We begin with a nanobody of 118 residues and its target, a PemK domain-containing protein. How does one sit on the other? We can't really say, because the starting design has no pose we can trust.

Here is the target: MAVFSKLSTALRNLLAPRRTNAPRQDKAHPRNAESVTREVDPSTIRDIQISYSPFADGRADAGEIVWTWVPYEEDDGRGKDRPVLVVARASANRVYAVKLTSRSHIGDRNYQPIGSGAWDSQRRPSWVDLDQMYSVHDDGLRREASALEPQRFADVAKSLQRRYGWGIDM

And here is the starting nanobody: EVQLVESGGGLVQPGGSLRLSCAASDYLDSNSIMGWYRQAPGKGREFVAAIYGAVKTKYADSVKGRFTISRDNSKNTVYLQMNSLRAEDTAVYYCAALVFRGGSRQYWGQGTQVTVSS

Predicted complex (target, then binder):
């Protein structure tokens, strides 16, 4: 019963912004350390299968762009809400995601262009930072119905495979 | 902009088969994702199946092996072949499409009733 309810709710959040009854918070700020977003070194991750499945279930899935609160390096309780692209399920309750930025990185091999979309309110051209990956808990993200189209996602997947040797199942 | 119209629902005995169709009002290119969802009375809407372009498919565990999603791009239509139907498959079935023209846009059909009753 709860699984079906979660699937319906999360699917709507994937495809369209959900107006929530949750307490108002300006940023996705997890309440405990288990739910906090953590930066991970992509070179230490083995056996990733990058797939594209933004329709697949009630949780954030590969191909979705979600927002997550990321602590600053000072680890002083402050952080910033960041858009990230989900690339793979990491565990039962976490996904791997890469950082998005609208700061121009034309010609920079460390960044993959992904074009414009709803994830940026000004619809500025955006890039994925291939070196900045996060482990994002399902409770530490907010879905606003953004997904990267399949061909653009495939370009990101190829860049990650070239860089880290991961598998692709598109 | 895009309208989705489901058809093929009805009353069927357990173990029977139905084929649902969803026709789109506009051409949906191979980047679009089409899927089926269902909602039983008093329950939330749940994922059933999706097709990515022409070949990649994904199914809910509860229907895997019994249902087959397919797509005919020449007719702008997606199908759900439902075999070995059970009482718990009784629901309103909704077609959905995620279209990537100028950003992602979601469209939903109005639904078609499937009733599996002995």
């Amino acid at each position: 019963m709860a699984v079906f309810s979660k699937l319906s709710t999360a699917l709507r959040n994937l495809l369209a912004p959900r107006r929530t009854n949750a307490p108002r918070q300006d940023k996705a700020h997890p309440r405990n350390a288990e739910s906090v977003t953590r930066e991970v070194d992509p070179s230490t991750i083995r056996d990733i299968q990058i797939s594209y499945s933004p329709f697949a279930d009630g949780r954030a899935d590969a191909g979705e762009i979600v927002w997550t609160w990321v602590p600053y390096e000072e680890d002083d309780g402050r952080g910033k809400d960041r858009p990230v692209l989900v690339v793979a399920r990491a565990s039962a309750n976490r996904v791997y995601a890469v950082k998005l930025t609208s700061r121009s990185h034309i010609g920079d091999r460390n960044y993959q262009p992904i074009g414009s979309g709803a994830w940026d309110s000004q619809r500025r051209p955006s890039w994925v930072d291939l070196d900045q990956m996060y482990s994002v808990h399902d409770d530490g993200l907010r879905r606003e119905a953004s997904a990267l189209e399949p061909q653009r996602f495939a370009d990101v997947a190829k860049s990650l495979q070239r860089r880290y040797g991961w598998g692709i199942d598109m | 902009e895009v309208q989705l119209v489901e058809s093929g629902g009805g009353l069927v005995q357990p173990g029977g088969s139905l084929r649902l169709s969803c026709a789109a009002s506009d051409y949906l290119d191979s980047n679009s994702i089409m899927g089926w969802y269902r909602q039983a009375p008093g329950k939330g809407r749940e994922f059933v199946a999706a097709i990515y372009g022409a070949v990649k498919t994904k199914y809910a565990d509860s229907v895997k092996g019994r249902f087959t999603i397919s797509r005919d791009n020449s007719k702008n239509t997606v199908y759900l072949q439902m075999n070995s139907l059970r009482a718990e498959d009784t629901a309103v079935y909704y077609c959905a499409a995620l279209v990537f023209r100028g950003g992602s846009r979601q469209y939903w059909g109005q639904g078609t009733q499937v009733t599996v009753s002995s």

All the structures and binding effects that follow are computed rather than measured, and they may be mistaken. Numbering runs straight along each chain, without an antibody scheme, and residues are the binder's unless I call them the target's. The best version at any moment is our working design.

## Round 1: I33→L/A97→Y/G103→V

One edit falls in CDR1 and two in CDR3, and we don't know what the old residues touch. Probably, this trio leaves the binder holding the target less tightly. The variant has no dependable pose either, so contacts offer no explanation.

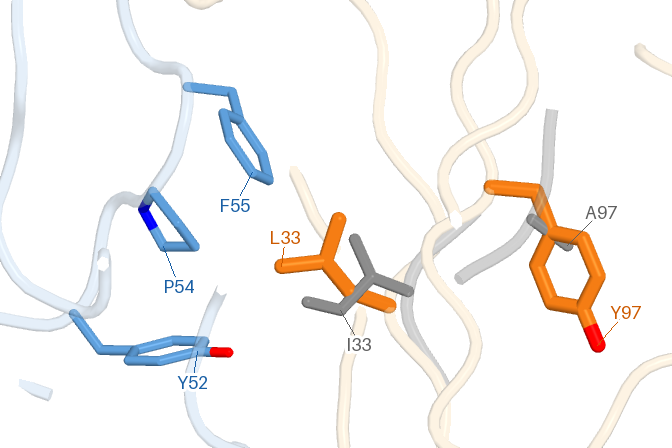
I33→L and A97→Y beside target Y52, P54 and F55, with old side chains gray, new ones orange and target residues blue. Only one of the repeated predictions is pictured each time, with dashes for its possible hydrogen bonds; the text goes by what most predictions agree on, which may be fewer bonds.

## Round 2: F100→H

In CDR3, a phenylalanine with no known partners becomes a smaller, more polar histidine. This binder should bind less avidly than the working design. Its placement stays uncertain, but the single edit suggests that a hydrophobic ring is useful here.

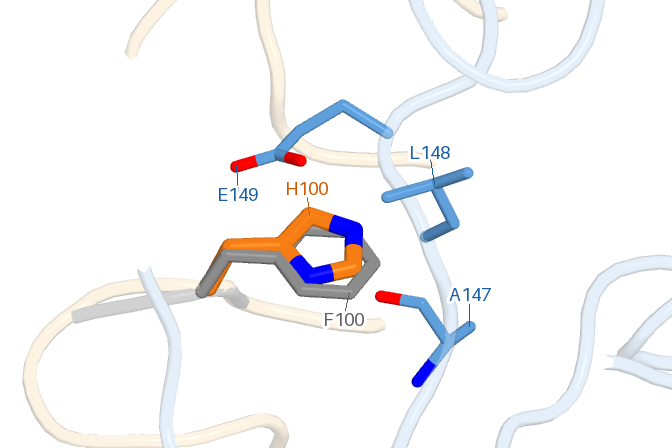
F100→H near target A147, L148 and E149, with the old binder laid onto the new pose.

## Round 3: Y52→R/L98→R/Q106→I

Now two arginines come in, and a glutamine turns hydrophobic, all at positions whose contacts we can't assign. On evaluation, predicted binding is weaker than the working design's. No reliable pose emerges to tell us which edit is responsible.

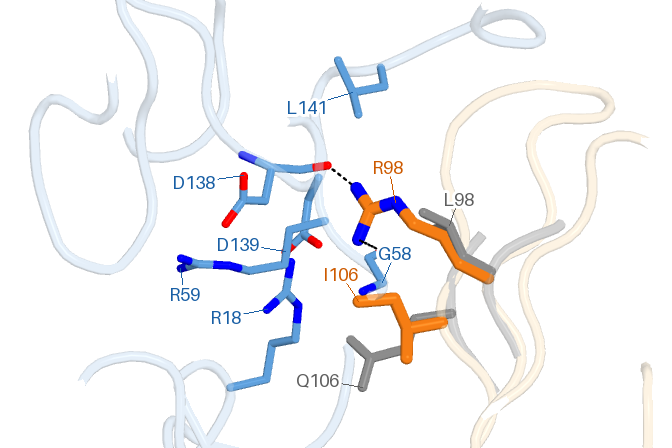
L98→R and Q106→I with target R18, R59, D138 and D139, the old binder overlaid on the new pose.

## Round 4: A97→P

At the base of CDR3, an alanine with no established contacts becomes proline. So here's the deal: this variant is expected to bind worse. We still can't place it on the target. Proline restricts the backbone and removes a hydrogen-bond donor, which might disturb the loop.

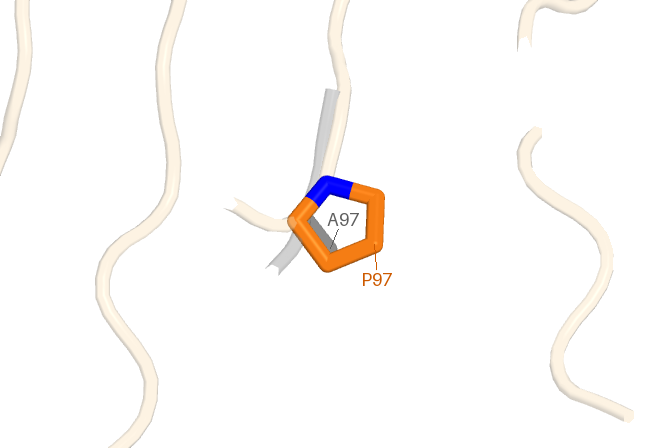
A97→P, with the old binder laid onto the new pose and no target residue near enough to draw.

## Round 5: N31→I

In CDR1, a polar asparagine, its partners unknown, becomes a branched hydrophobe. The predicted affinity goes up, and this becomes the working design. We now have a credible pose, with I31 resting against target E149 and P150. Nonpolar contact with the proline ring may help settle the binder, though that needn't make isoleucine the only option.

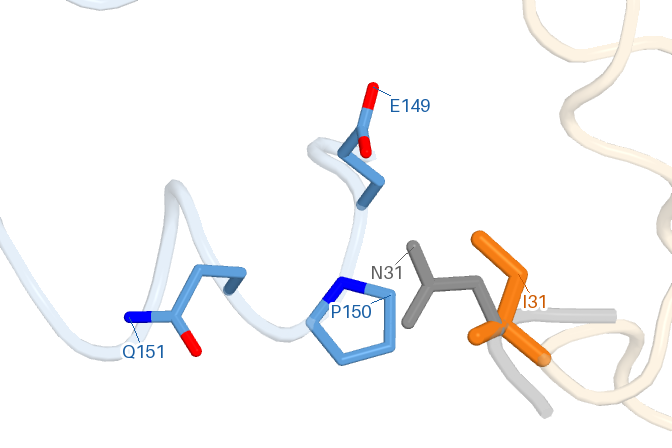
N31→I beside target E149, P150 and Q151.

## Round 6: Y52→R/F100→Y/S104→N

Both chains have a Y52, and the binder's lies against target Y52, S53 and P54. F100 touches target A147, E149 and P150, while S104 hydrogen-bonds to the target backbone at A145 and A147. Changing all three is likely a major setback. The pose becomes uncertain, plausibly because three contact points are disturbed at once.

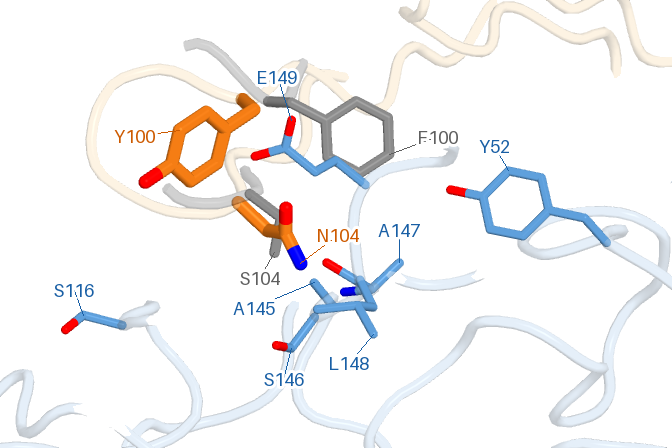
F100→Y and S104→N along target A145 to E149, with the variant laid onto the earlier pose.

## Round 7: G35→A/F100→Y

G35, in CDR1, has no steady target contact, and F100 sits on target A147, E149 and P150. Probably, this pair leaves the binder gripping far less tightly. We lose any trustworthy pose after adding just a methyl and a hydroxyl. The methyl might crowd the nanobody's own structure, or the hydroxyl might fit poorly at the interface.

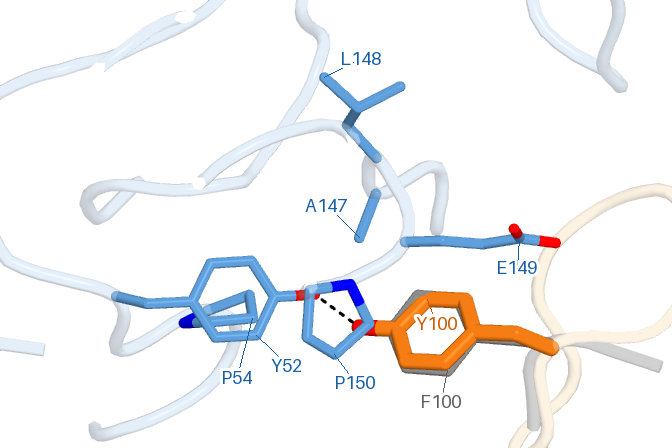
F100→Y among target Y52, P54 and A147 to P150.

## Round 8: F100→Y/S104→R

Here we edit that same ring on target A147, E149 and P150, along with the serine that bonds to the target backbone. This binder should bind far less avidly than the working design. It can't be placed reliably. Tyrosine at 100 is common to three large losses, which makes it a suspect, but it never appears alone, and arginine may simply be too long to do the serine's job.

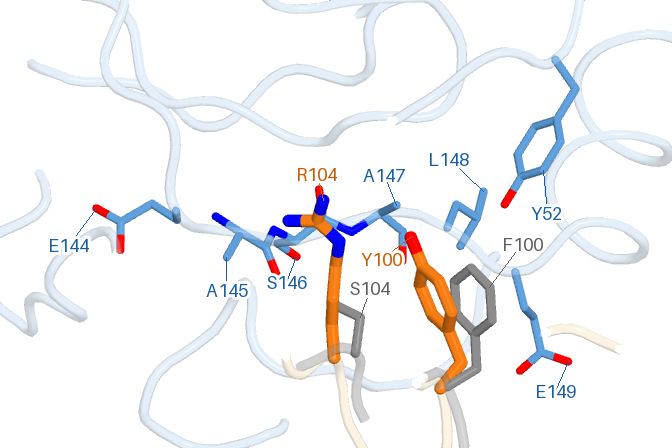
S104→R and F100→Y along target E144 to E149, with the variant overlaid on the earlier pose.

## Round 9: I31→N/K56→F/Q106→R

I31 touches target E149 and P150, K56 in CDR2 bonds to the backbone of target Y52, and Q106 leans on target F55. When we evaluate the trio, modelled binding is stronger, so all three edits go into the working design.

The restored N31 keeps the same neighbours, F56 meets target M170, and R106 hydrogen-bonds to the backbone of target P54. The pose also shifts. Binder F47, A50 and Y52 gather on target F55, while F47 leaves target A56 and binder Y52 leaves target S53. Better burial of the target's phenylalanine may explain the gain, though no single edit can claim it.

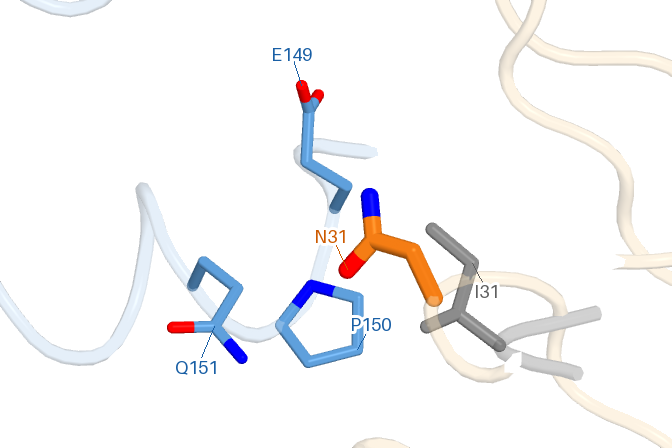
I31→N beside target E149, P150 and Q151.

## Round 10: Y52→F

Binder Y52 now nestles among target Y52, F55, P150 and M170, and hydrogen-bonds to the backbone of that methionine. The edit removes only its hydroxyl. Here's the upshot: the variant is predicted to bind much worse. With no dependable pose left, the natural inference is that this hydrogen bond helps anchor the interface.

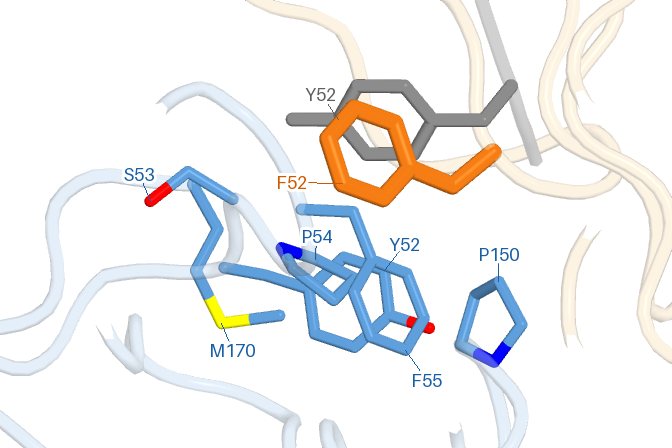
Binder Y52→F among target Y52, F55, P150 and M170.

## Round 11: N31→L/L98→F

N31 lies against target E149 and P150, while L98 only grazes target P54 and A147. Computed affinity drops sharply. The new contacts can't be assigned. Position 31 has already accepted a hydrophobe, so crowding from the larger ring at 98 is plausible, but these edits aren't tested apart.

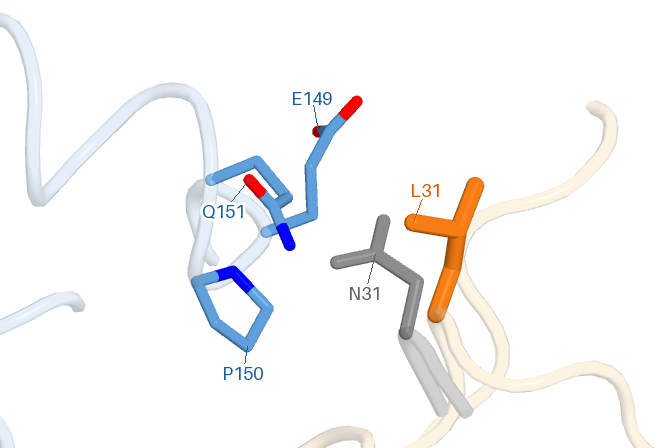
N31→L near target E149, P150 and Q151, with the variant laid onto the earlier pose.

## Round 12: F56→V/K58→Y

F56 rests on target M170. K58 bonds to the target backbone at Y52 and D169, and lies against target F55 and D169. This pair is likely a large step backward. No convincing pose remains. Tyrosine probably can't reproduce the hydrogen bonds of lysine's charged tip, and valine may fall short of the methionine.

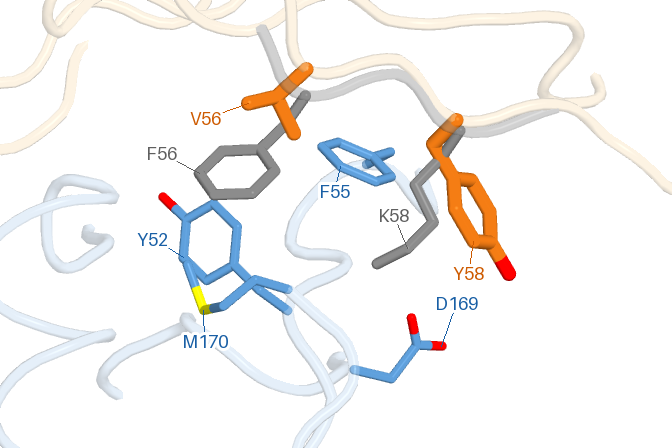
K58→Y and F56→V with target Y52, F55, D169 and M170, the variant overlaid on the earlier pose.

## Round 13: G53→F/G102→S/S104→K

G53 has no regular partner, and the backbone of G102 bonds to target R123. S104 bonds to the target backbone from A145 through A147. In all likelihood, these edits leave the binder much more loosely bound.

The pose is a different one. F53 lies along target A147 to P150, and S102 brushes target R143. K104 makes salt bridges with target D61 and E64, and bonds to the target backbone at P54, D57 and R59. Apparently these attractive contacts don't make up for the arrangement they replace.

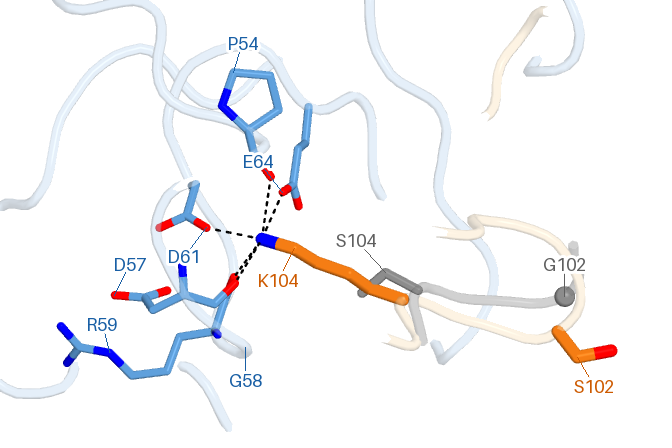
S104→K and G102→S with target P54, D57, R59, D61 and E64, the old binder laid onto the new pose.

## Round 14: G53→F/F56→R/R106→L

G53 lacks a steady contact, F56 touches target M170, and R106 bonds to the backbone of target P54. The edited binder should bind less avidly than the working design.

F53 reaches target Y52 and P150, R56 stays on target M170 and adds a salt bridge to target D169, and L106 meets target A145. As the pose shifts, F47 gains target A56 and D57. Binder Y52 trades target F55 and P150 for S53, and N31 loses target E149. Those losses, plus the hydrogen bond from R106, may outweigh the gains.

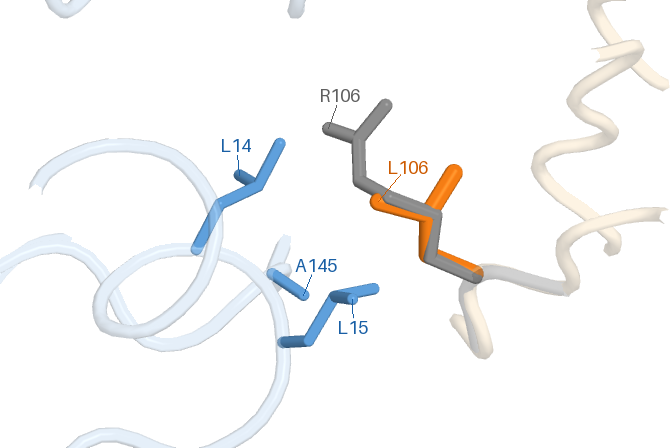
R106→L near target L14, L15 and A145, with the old binder overlaid on the new pose.

## Round 15: G53→L/G103→E

Two glycines acquire side chains. G53 has no lasting contact, and G103 only skims target A118 and R123. Once evaluated, this binder is predicted to bind more strongly, and it becomes the working design.

L53 settles against target P150 and Q151, E103 forms a salt bridge with target R123, and N31 gains a hydrogen bond to target E149. Added packing and complementary charge could both contribute, and we can't divide the credit.

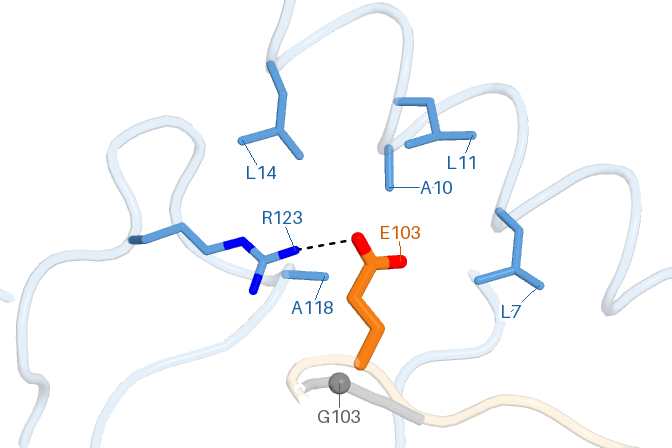
G103→E with target A118, R123 and nearby leucines, the old binder laid onto the new pose.

## Round 16: Y52→T

Binder Y52 still contacts target Y52, F55, P150 and M170, with its hydrogen bond to the methionine's backbone. Here's how it turns out: the threonine variant is expected to bind far worse. Its pose is unresolved. Threonine has a hydroxyl, but presumably lacks the reach and surface of the ring. Taken with Y52→F, this suggests the site needs both ring and hydroxyl.

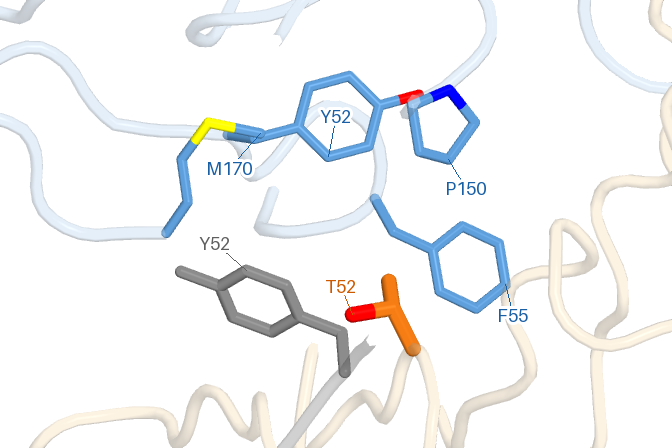
Binder Y52→T among target Y52, F55, P150 and M170.

## What this target wants

The best design is the one from round 15, which differs from the start by G53→L/K56→F/G103→E/Q106→R. It is predicted to bind far better than the starting nanobody, and its interface is modelled with confidence.

Here is its sequence: EVQLVESGGGLVQPGGSLRLSCAASDYLDSNSIMGWYRQAPGKGREFVAAIYLAVFTKYADSVKGRFTISRDNSKNTVYLQMNSLRAEDTAVYYCAALVFRGESRRYWGQGTQVTVSS

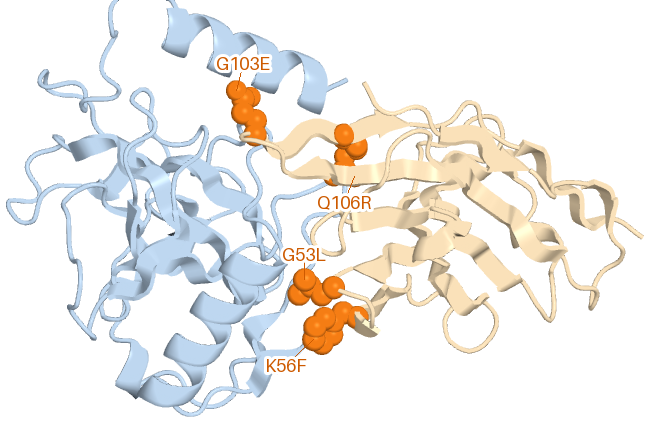
The whole final complex, with the target pale blue, the binder pale orange and side chains that differ from the start as orange spheres.

The site is mostly loops, and the predictions favor hydrophobic packing held in place by hydrogen bonds to the target's backbone. I33, Y37, F47, A50, Y52 and K58 of the binder surround target F55, so the framework takes part alongside the CDRs. The clearest preference is for tyrosine at binder position 52. Phenylalanine is favored at 100, lying along target A147 to P150.

Other preferences rest on combined edits and are less certain. They point to lysine at 58, a small serine at 104 and arginine at 106, all bonding to the target backbone. Around these, the predictions favor leucine at 53 on target P150 and Q151, phenylalanine at 56 on target M170, and glutamate at 103 facing target R123. Position 31 can reach target E149 and P150 with either isoleucine or asparagine, and asparagine also offers hydrogen bonds.

Above all, the predictions advise against taking the ring or the hydroxyl from binder Y52. They also discourage more polar rings at 100, proline at 97 and, more tentatively, long basic side chains at 104 or extra bulk at 98. And a new salt bridge looks most promising when the existing packing stays in place.